# Edits to a nanobody against an MmcQ/YjbR family protein

A glutamine sits at the end of a short helical stretch of the target, with a second glutamine on one side and a tyrosine on the other. It belongs to an MmcQ/YjbR family DNA-binding protein from Bacillota, and the binder modelled against it is a nanobody, a single antibody domain with three binding loops called CDRs.

The target sequence is: MNKKELAAHCLTQTGAREDYPFGPDPLVMKVASKMFALISDEGGFDNIALKCEPETAYLLRQQYAAVKPGYHLNKQHWNTVVMDGTVPDEEIRAMIDHSYALVARKLTRAEKQSLGL

The starting nanobody is: EVQLVESGGGVVQPGGSLRLSCAASGFTISEYGMYWYRQAAGIERELIASINRYGGTNYVDSVKGRFTISRDNSENTMYLQMNSLRAEDTGLYYCTAFSMRKLILSKGGDYLYWGQGTLVTVSS

Structure prediction before any mutation:
């Protein structure tokens, strides 16, 4: 998947929106006020930072070299996935869906109701 | 019924070899990443090797070059070839199966399975 395809999948999630709080890079995907994905192209590959349960994050890093600790984020709860072609697209989509679900779960009752969650 | 069953454990001399099997029933391992853990007495369980759905492998430093993880999806079985065994390799060896996709879709915990373990004893 490339940056455009990553963003398109993130935007399939209810209430997902793009933001650029740090300038043109990274692209930040949010639900309400909370980030669930950061998409960048620094380092010669597209990459996406995603929230993950710590145990699941560790398991994924053991399966794929392209799955690394979130460099500028809490390393226990965030992975960075490098789009080097070694992680299948269906796995990447599952990681995006997991990140969104974790973040959406923490929204306030009012935010959830406003978004139809 | 869903199971992961380890076999091939036993007693072996230092420098010897063993081949462990992890056979799955009630589900297909082709949809899962697979892992080997070991647990020595009085120590927390440690992950030692993994193999993804596509055959990519990873190992901890203590087993690199001595152990080889493999999978045969047609036999629904994962393997661990253990060579140059040492006393510190003694312990219970567990296999696990994990699917990220199943985690997203799951209502009943079909994303993560554990085996019961097989005992490996390295002693003279």
């Amino acid at each position: 998947m490339n940056k455009k395809e990553l963003a398109a999948h993130c935007l399939t999630q209810t209430g997902a929106r793009e933001d650029y709080p740090f300038g043109p890079d990274p692209l930040v995907m949010k639900v309400a006020s909370k980030m669930f994905a950061l998409i960048s192209d620094e380092g010669g590959f597209d990459n996406i930072a995603l929230k993950c349960e710590p145990e699941t994050a560790y398991l994924l890093r053991q399966q794929y070299a392209a799955v690394k600790p979130g460099y500028h984020l809490n390393k226990q709860h965030w992975n960075t996935v490098v789009m080097d072609g070694t992680v299948p697209d269906e796995e990447i989509r599952a990681m995006i869906d997991h990140s969104y679900a974790l973040v959406a779960r923490k929204l306030t009752r009012a935010e959830k109701q406003s978004l139809g969650l | 019924e869903v199971q992961l069953v380890e076999s091939g454990g036993g007693v072996v001399q230092p420098g010897g070899s063993l081949r462990l099997s992890c056979a799955a029933s009630g589900f297909t391992i082709s949809e899962y990443g697979m892992y080997w853990y070991r647990q020595a007495a009085g120590i927390e369980r440690e992950l030692i090797a993994s193999i993804n759905r596509y055959g990519g492998t990873n190992y901890v430093d203590s087993v690199k070059g001595r152990f080889t993880i493999s999978r045969d999806n047609s036999e629904n079985t994962m393997y661990l070839q253990m060579n140059s065994l040492r006393a510190e390799d003694t312990g219970l060896y567990y296999c696990t199966a994990f699917s990220m996709r199943k985690l997203i879709l799951s209502k009943g915990g079909d994303y993560l399975y554990w085996g019961q373990g097989t005992l490996v004893t390295v002693s003279s």

Residues are numbered sequentially along each chain, without an antibody numbering scheme, which makes that glutamine Gln63. Its helix also carries Thr56, Leu59, Leu60 and Gln62, while a second target helix presents Glu90, Glu91, Ala94, Met95, Asp97 and His98.

Every structure and outcome here is a computed prediction, and none has been confirmed by experiment. Each variant makes one edit to the reference, meaning the best design so far, and is compared with it. The starting nanobody is the first reference.

1. The first variant has arginine in place of Leu103, a CDR3 residue that only grazes the target's Thr56 and His98. It scores about level with the reference, so leucine stays. The arginine rests against His98 and forms a salt bridge with target Glu53, but the binder loses the hydrogen bond from its Ile51 backbone to Gln63 and the salt bridge from its Arg53 to Glu91. The gains and losses may simply cancel.

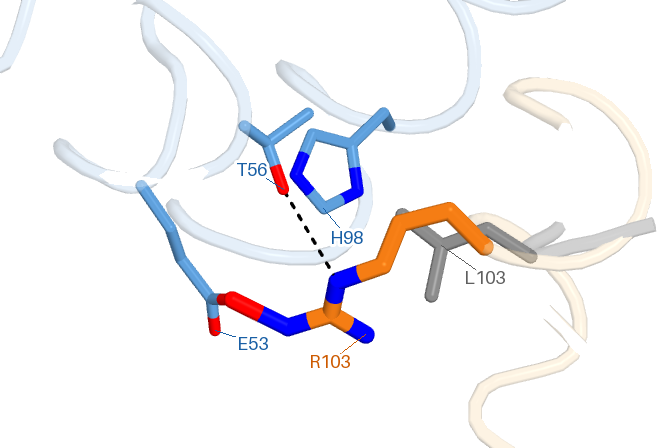
Arginine (orange) in place of Leu103 (gray), with the target's Glu53, Thr56 and His98 in blue. Only one of the repeated predictions is pictured each time, with dashes for its possible hydrogen bonds; some don't hold up in repeat predictions, and the text doesn't count them.

2. Isoleucine goes in place of Arg101, which reaches from CDR3 to form a salt bridge with the target's Glu90. The edit is predicted to improve binding greatly, and this variant becomes the reference. Ile101 lies against Glu90, and the binder's Asn52 gains a backbone hydrogen bond to Gln63. Exposed salt bridges often contribute little because water competes for both charges, so a compact, less flexible side chain may serve the loop better.

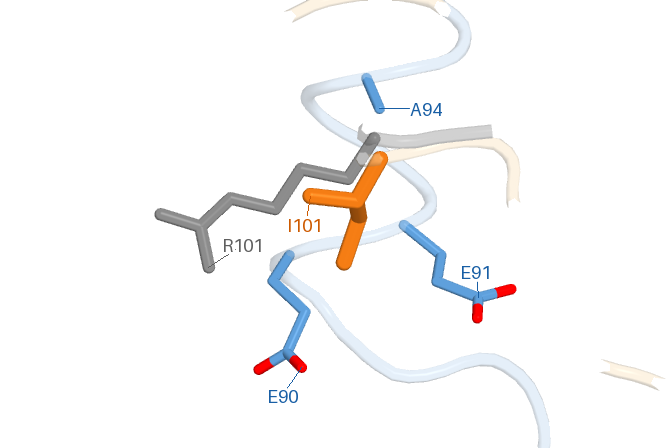
Isoleucine in place of Arg101, beside the target's Glu90, Glu91 and Ala94.

3. In CDR1, asparagine is tried in place of Tyr35. The tyrosine contacts the target's Leu59 and Gln63, hydrogen bonding to the Leu59 backbone and to Gln63. This variant ranks far worse than the reference. Asn35 still bonds to Gln63 but no longer reaches Leu59, and binder residues Ser50, Ile51 and Asn52 each lose a hydrogen bond to the glutamine pair. The long aromatic side chain probably both covers Leu59 and helps keep CDR2 aligned.

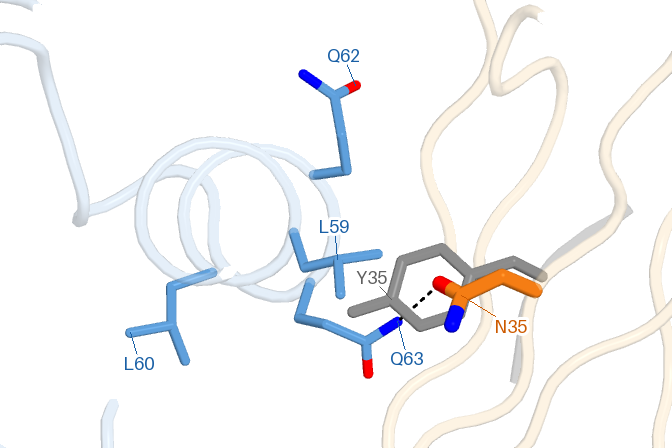
Asparagine in place of Tyr35, with target residues Leu59, Leu60, Gln62 and Gln63.

4. This edit puts asparagine in place of Ile51, a CDR2 residue that hydrogen bonds to the target's Gln63 through its backbone. The variant is predicted to bind more weakly. Asn51 makes only marginal contact with Gln63, and the binder's Arg53 loses its salt bridge to Glu91. Since the original bond uses no side-chain atoms, isoleucine likely acts indirectly, by supporting the shape of the loop.

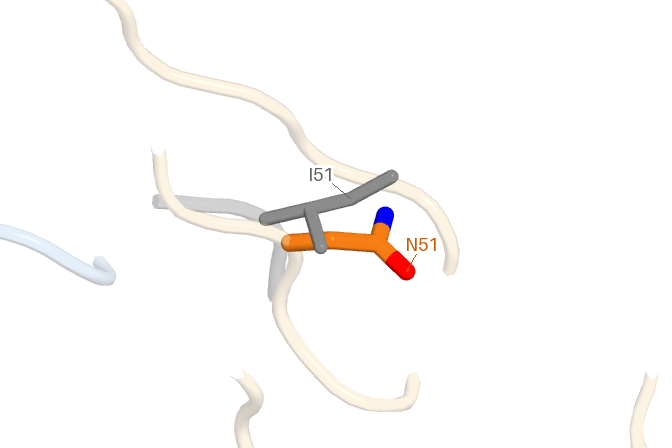
Asparagine in place of Ile51, with no target residue near enough to be drawn.

5. Next door, leucine stands in place of Ser50, which sits against the target's Gln62 and hydrogen bonds to its backbone. The result scores far below the reference. The prediction yields no reliable arrangement of the complex, so the new contacts cannot be described. One plausible cause is that leucine lacks the hydroxyl and is too bulky for the space serine occupies.

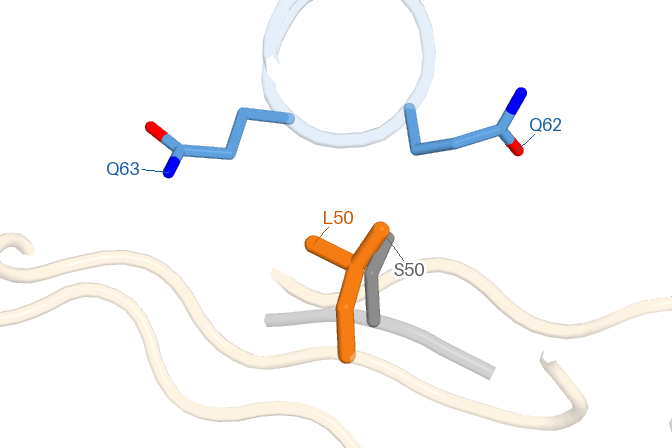
Leucine in place of Ser50, shown with the target's Gln62 and Gln63.

6. Glutamine is put in place of Leu103, the binder residue that brushes Thr56 and His98 on the target. This is predicted to impair binding severely. Gln103 forms a hydrogen bond to Thr56 and has no contact with His98, which both leucine and arginine reach. The new bond may not repay the cost of stripping water from an amide, though the contacts do not explain so large a drop.

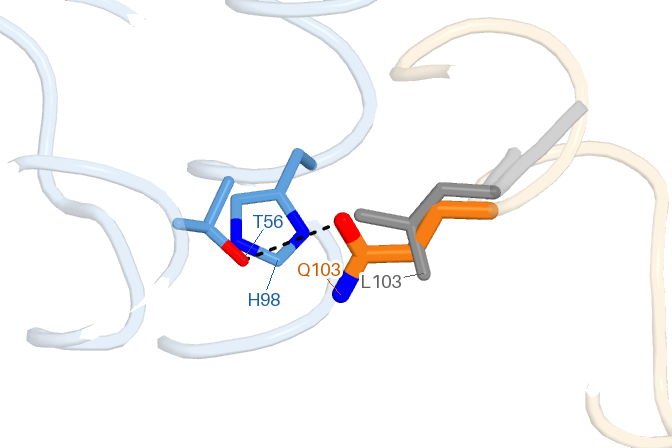
Glutamine in place of Leu103, near target residues Thr56 and His98.

7. One position along CDR3, the variant carries tryptophan in place of Ile104, whose side chain lies on the target's Ala94, Asp97 and His98. It ranks worse than the reference. Tryptophan touches the same three residues, so the extra bulk brings no new partners. Its broad, rigid ring may fit this stretch of helix less comfortably.

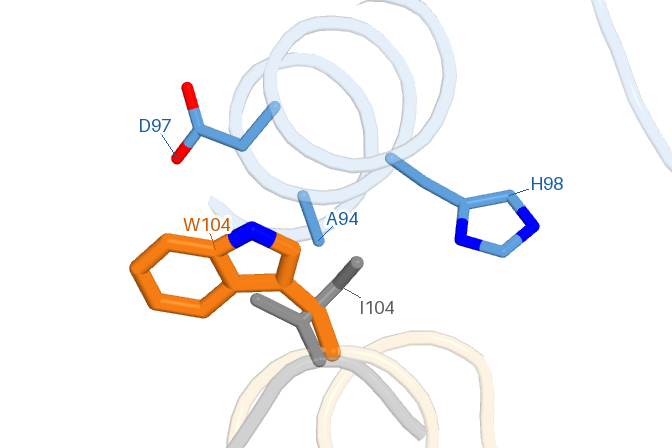
Tryptophan in place of Ile104, with Ala94, Asp97 and His98 of the target.

8. Near the end of CDR3, tryptophan goes in place of Leu112, which has no consistent contact with the target. Weaker binding is predicted. The ring reaches target Glu55 and Leu59, but three other contacts disappear: binder Asn52 loses its backbone bond to Gln63, Arg53 its salt bridge to Glu91, and Phe98 its contact with Leu60. Making room for the ring seems to nudge the nanobody out of position.

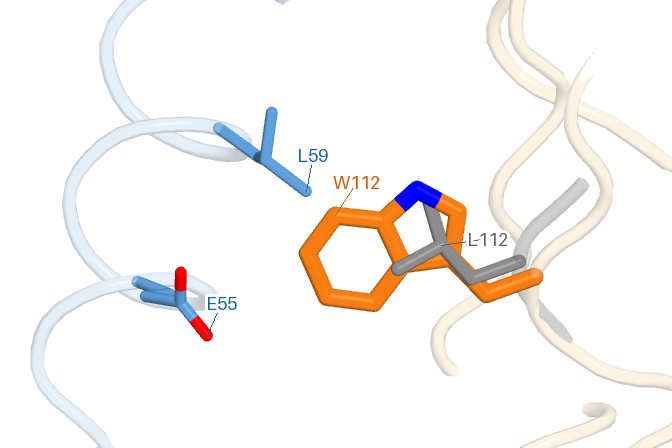
Tryptophan in place of Leu112, alongside the target's Glu55 and Leu59.

9. Phenylalanine is tried in place of Asn52 in CDR2. The asparagine nestles against the target's Gln63 and Tyr64 and makes two hydrogen bonds with Gln63, one through its own backbone and one to the glutamine's. The variant ranks far worse, and no trustworthy model of its complex emerges. A large ring with no hydrogen-bonding groups is probably a poor match for such a close polar fit.

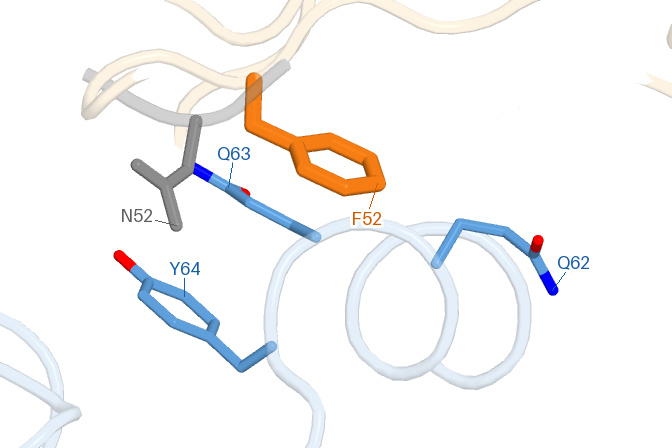
Phenylalanine in place of Asn52, with target residues Gln62, Gln63 and Tyr64.

10. Here the binder has methionine in place of Ile104, the residue covering the target's Ala94, Asp97 and His98. Predicted binding is essentially unchanged, and the reference keeps isoleucine. Methionine meets the same three residues. It is nonpolar and close to isoleucine in volume, and its flexibility presumably lets it adapt to the same surface.

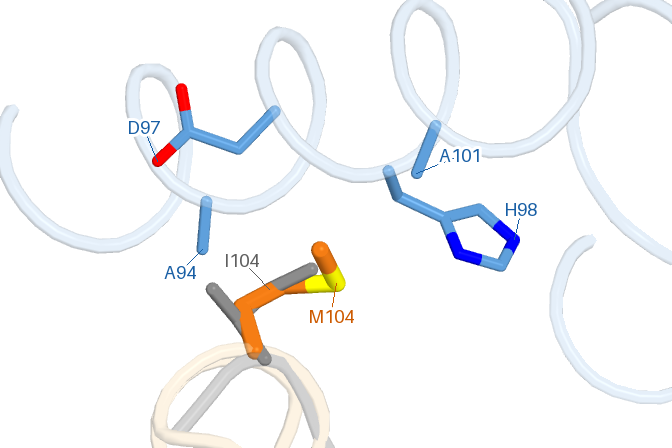
Methionine in place of Ile104, with the target's Ala94, Asp97, His98 and Ala101.

11. The edit is isoleucine in place of Met100, a CDR3 residue that spans both target helices by touching Leu60, Ala94, Met95 and His98. This variant scores above the reference and replaces it. Ile100 keeps all four partners and adds Glu91. A branched side chain has less freedom to lose on binding than methionine does, and it may also fill this largely nonpolar patch more snugly.

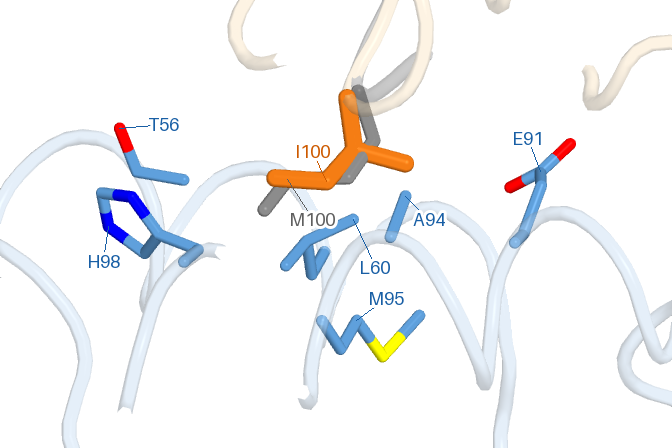
Isoleucine in place of Met100, among the target's Thr56, Leu60, Glu91, Ala94, Met95 and His98.

12. Valine in place of Ile104 removes one carbon from the binder side chain that meets target Ala94, Asp97 and His98. The variant is predicted to bind more tightly, and the edit is carried forward. Valine has the same three partners, so the contacts alone do not explain the gain. It may sit more easily against the helix by being shorter while keeping isoleucine's branch next to the backbone.

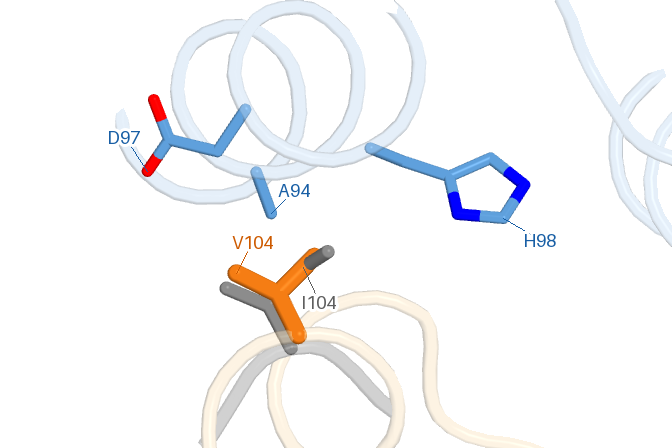
Valine in place of Ile104, beside target residues Ala94, Asp97 and His98.

13. The new reference receives leucine in place of Val104, which contacts the same trio of Ala94, Asp97 and His98 on the target. The variant scores far below it. Leucine retains only Asp97, and a new backbone hydrogen bond from binder Met34 to Gln63 does not compensate. Because isoleucine and methionine are similar in size and keep all three contacts, shape is the likelier problem: leucine forks one carbon farther from the backbone than valine does.

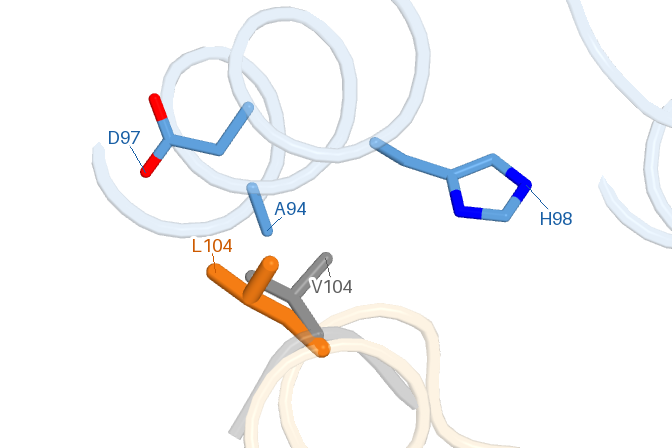
Leucine in place of Val104, shown with the target's Ala94, Asp97 and His98.

14. Serine goes in place of Phe98, whose ring extends from CDR3 over the target's Thr56, Leu59 and Leu60. Binding is predicted to be much weaker. Ser98 keeps just a glancing contact with Leu59. The binder's Leu103 now leans on Thr56, but its Asn52 loses the backbone bond to Gln63. Removing the ring probably leaves a gap over the two target leucines that a small polar residue cannot fill.

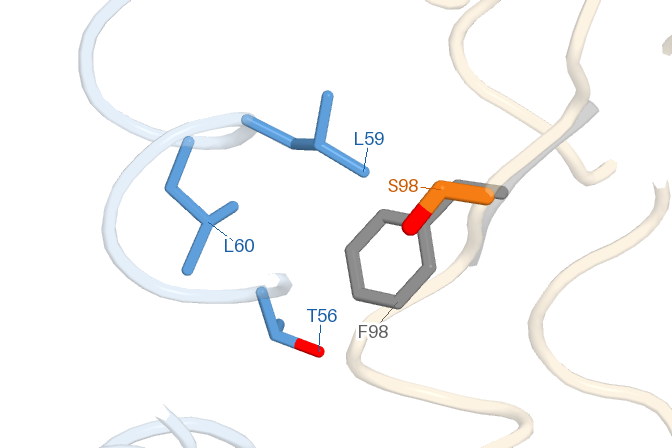
Serine in place of Phe98, with Thr56, Leu59 and Leu60 of the target.

15. This variant has serine in place of Asn52, the binder residue that bonds twice to target Gln63 and also touches Tyr64. The edit is predicted to impair binding. Serine keeps only the Tyr64 contact, and binder Tyr35 also loses its hydrogen bond to Gln63, although the backbone of binder Met34 gains one. Serine seems easier to accommodate than phenylalanine, but neither offers asparagine's amide.

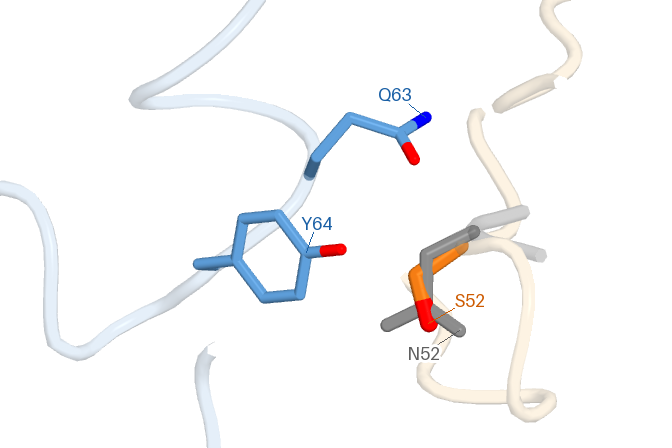
Serine in place of Asn52, next to the target's Gln63 and Tyr64.

16. Serine is tried in place of Leu103, which in the current reference rests against the target's His98. The variant ranks worse, and leucine stays. Ser103 makes no lasting contact with the target. Reaching His98 may be what counts here, since leucine and arginine do so, while glutamine and serine do not.

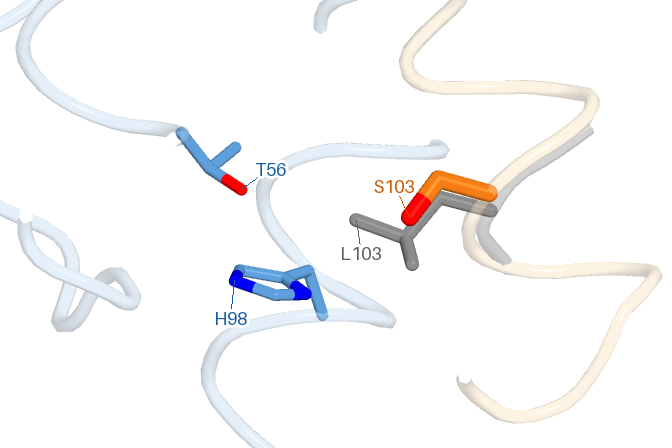
Serine in place of Leu103, with target residues Thr56 and His98.

The best design overall is variant 12, which combines isoleucine in place of Met100, isoleucine in place of Arg101 and valine in place of Ile104. It ranks far better than the starting nanobody, and its interface is predicted with confidence.

Its sequence is: EVQLVESGGGVVQPGGSLRLSCAASGFTISEYGMYWYRQAAGIERELIASINRYGGTNYVDSVKGRFTISRDNSENTMYLQMNSLRAEDTGLYYCTAFSIIKLVLSKGGDYLYWGQGTLVTVSS

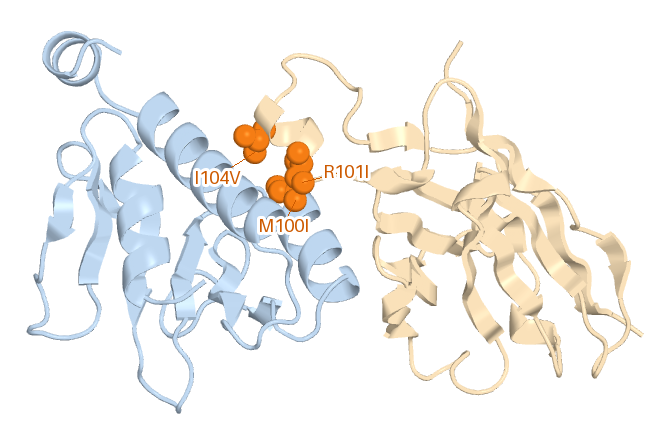
The whole final complex, with the target in pale blue, the binder in pale orange and the side chains that differ from the start as orange spheres.

Around the target's Gln62 and Gln63, the predictions favor a close-fitting network of hydrogen bonds. The binder supplies it with a small serine at 50, an asparagine at 52 and the backbone of an isoleucine at 51. Beside these, aromatic rings at binder positions 35 and 98 cover target Leu59, with the tyrosine also joining the network and the phenylalanine extending to Leu60. Binder Leu47, Arg53, Tyr54 and Asn58 make contacts too, but no variant tests them.

Along the target helix from Glu90 to His98, the predictions favor compact nonpolar side chains that branch next to the backbone: isoleucine at binder positions 100 and 101, and valine at 104. Position 103 does best with a residue that reaches His98. The edits to avoid, by the same predictions, are bulky nonpolar residues at 50 or 52, small polar replacements at 35, 51 or 98, glutamine or serine at 103, leucine or tryptophan at 104, and tryptophan at 112, where the new contacts come at the expense of existing ones.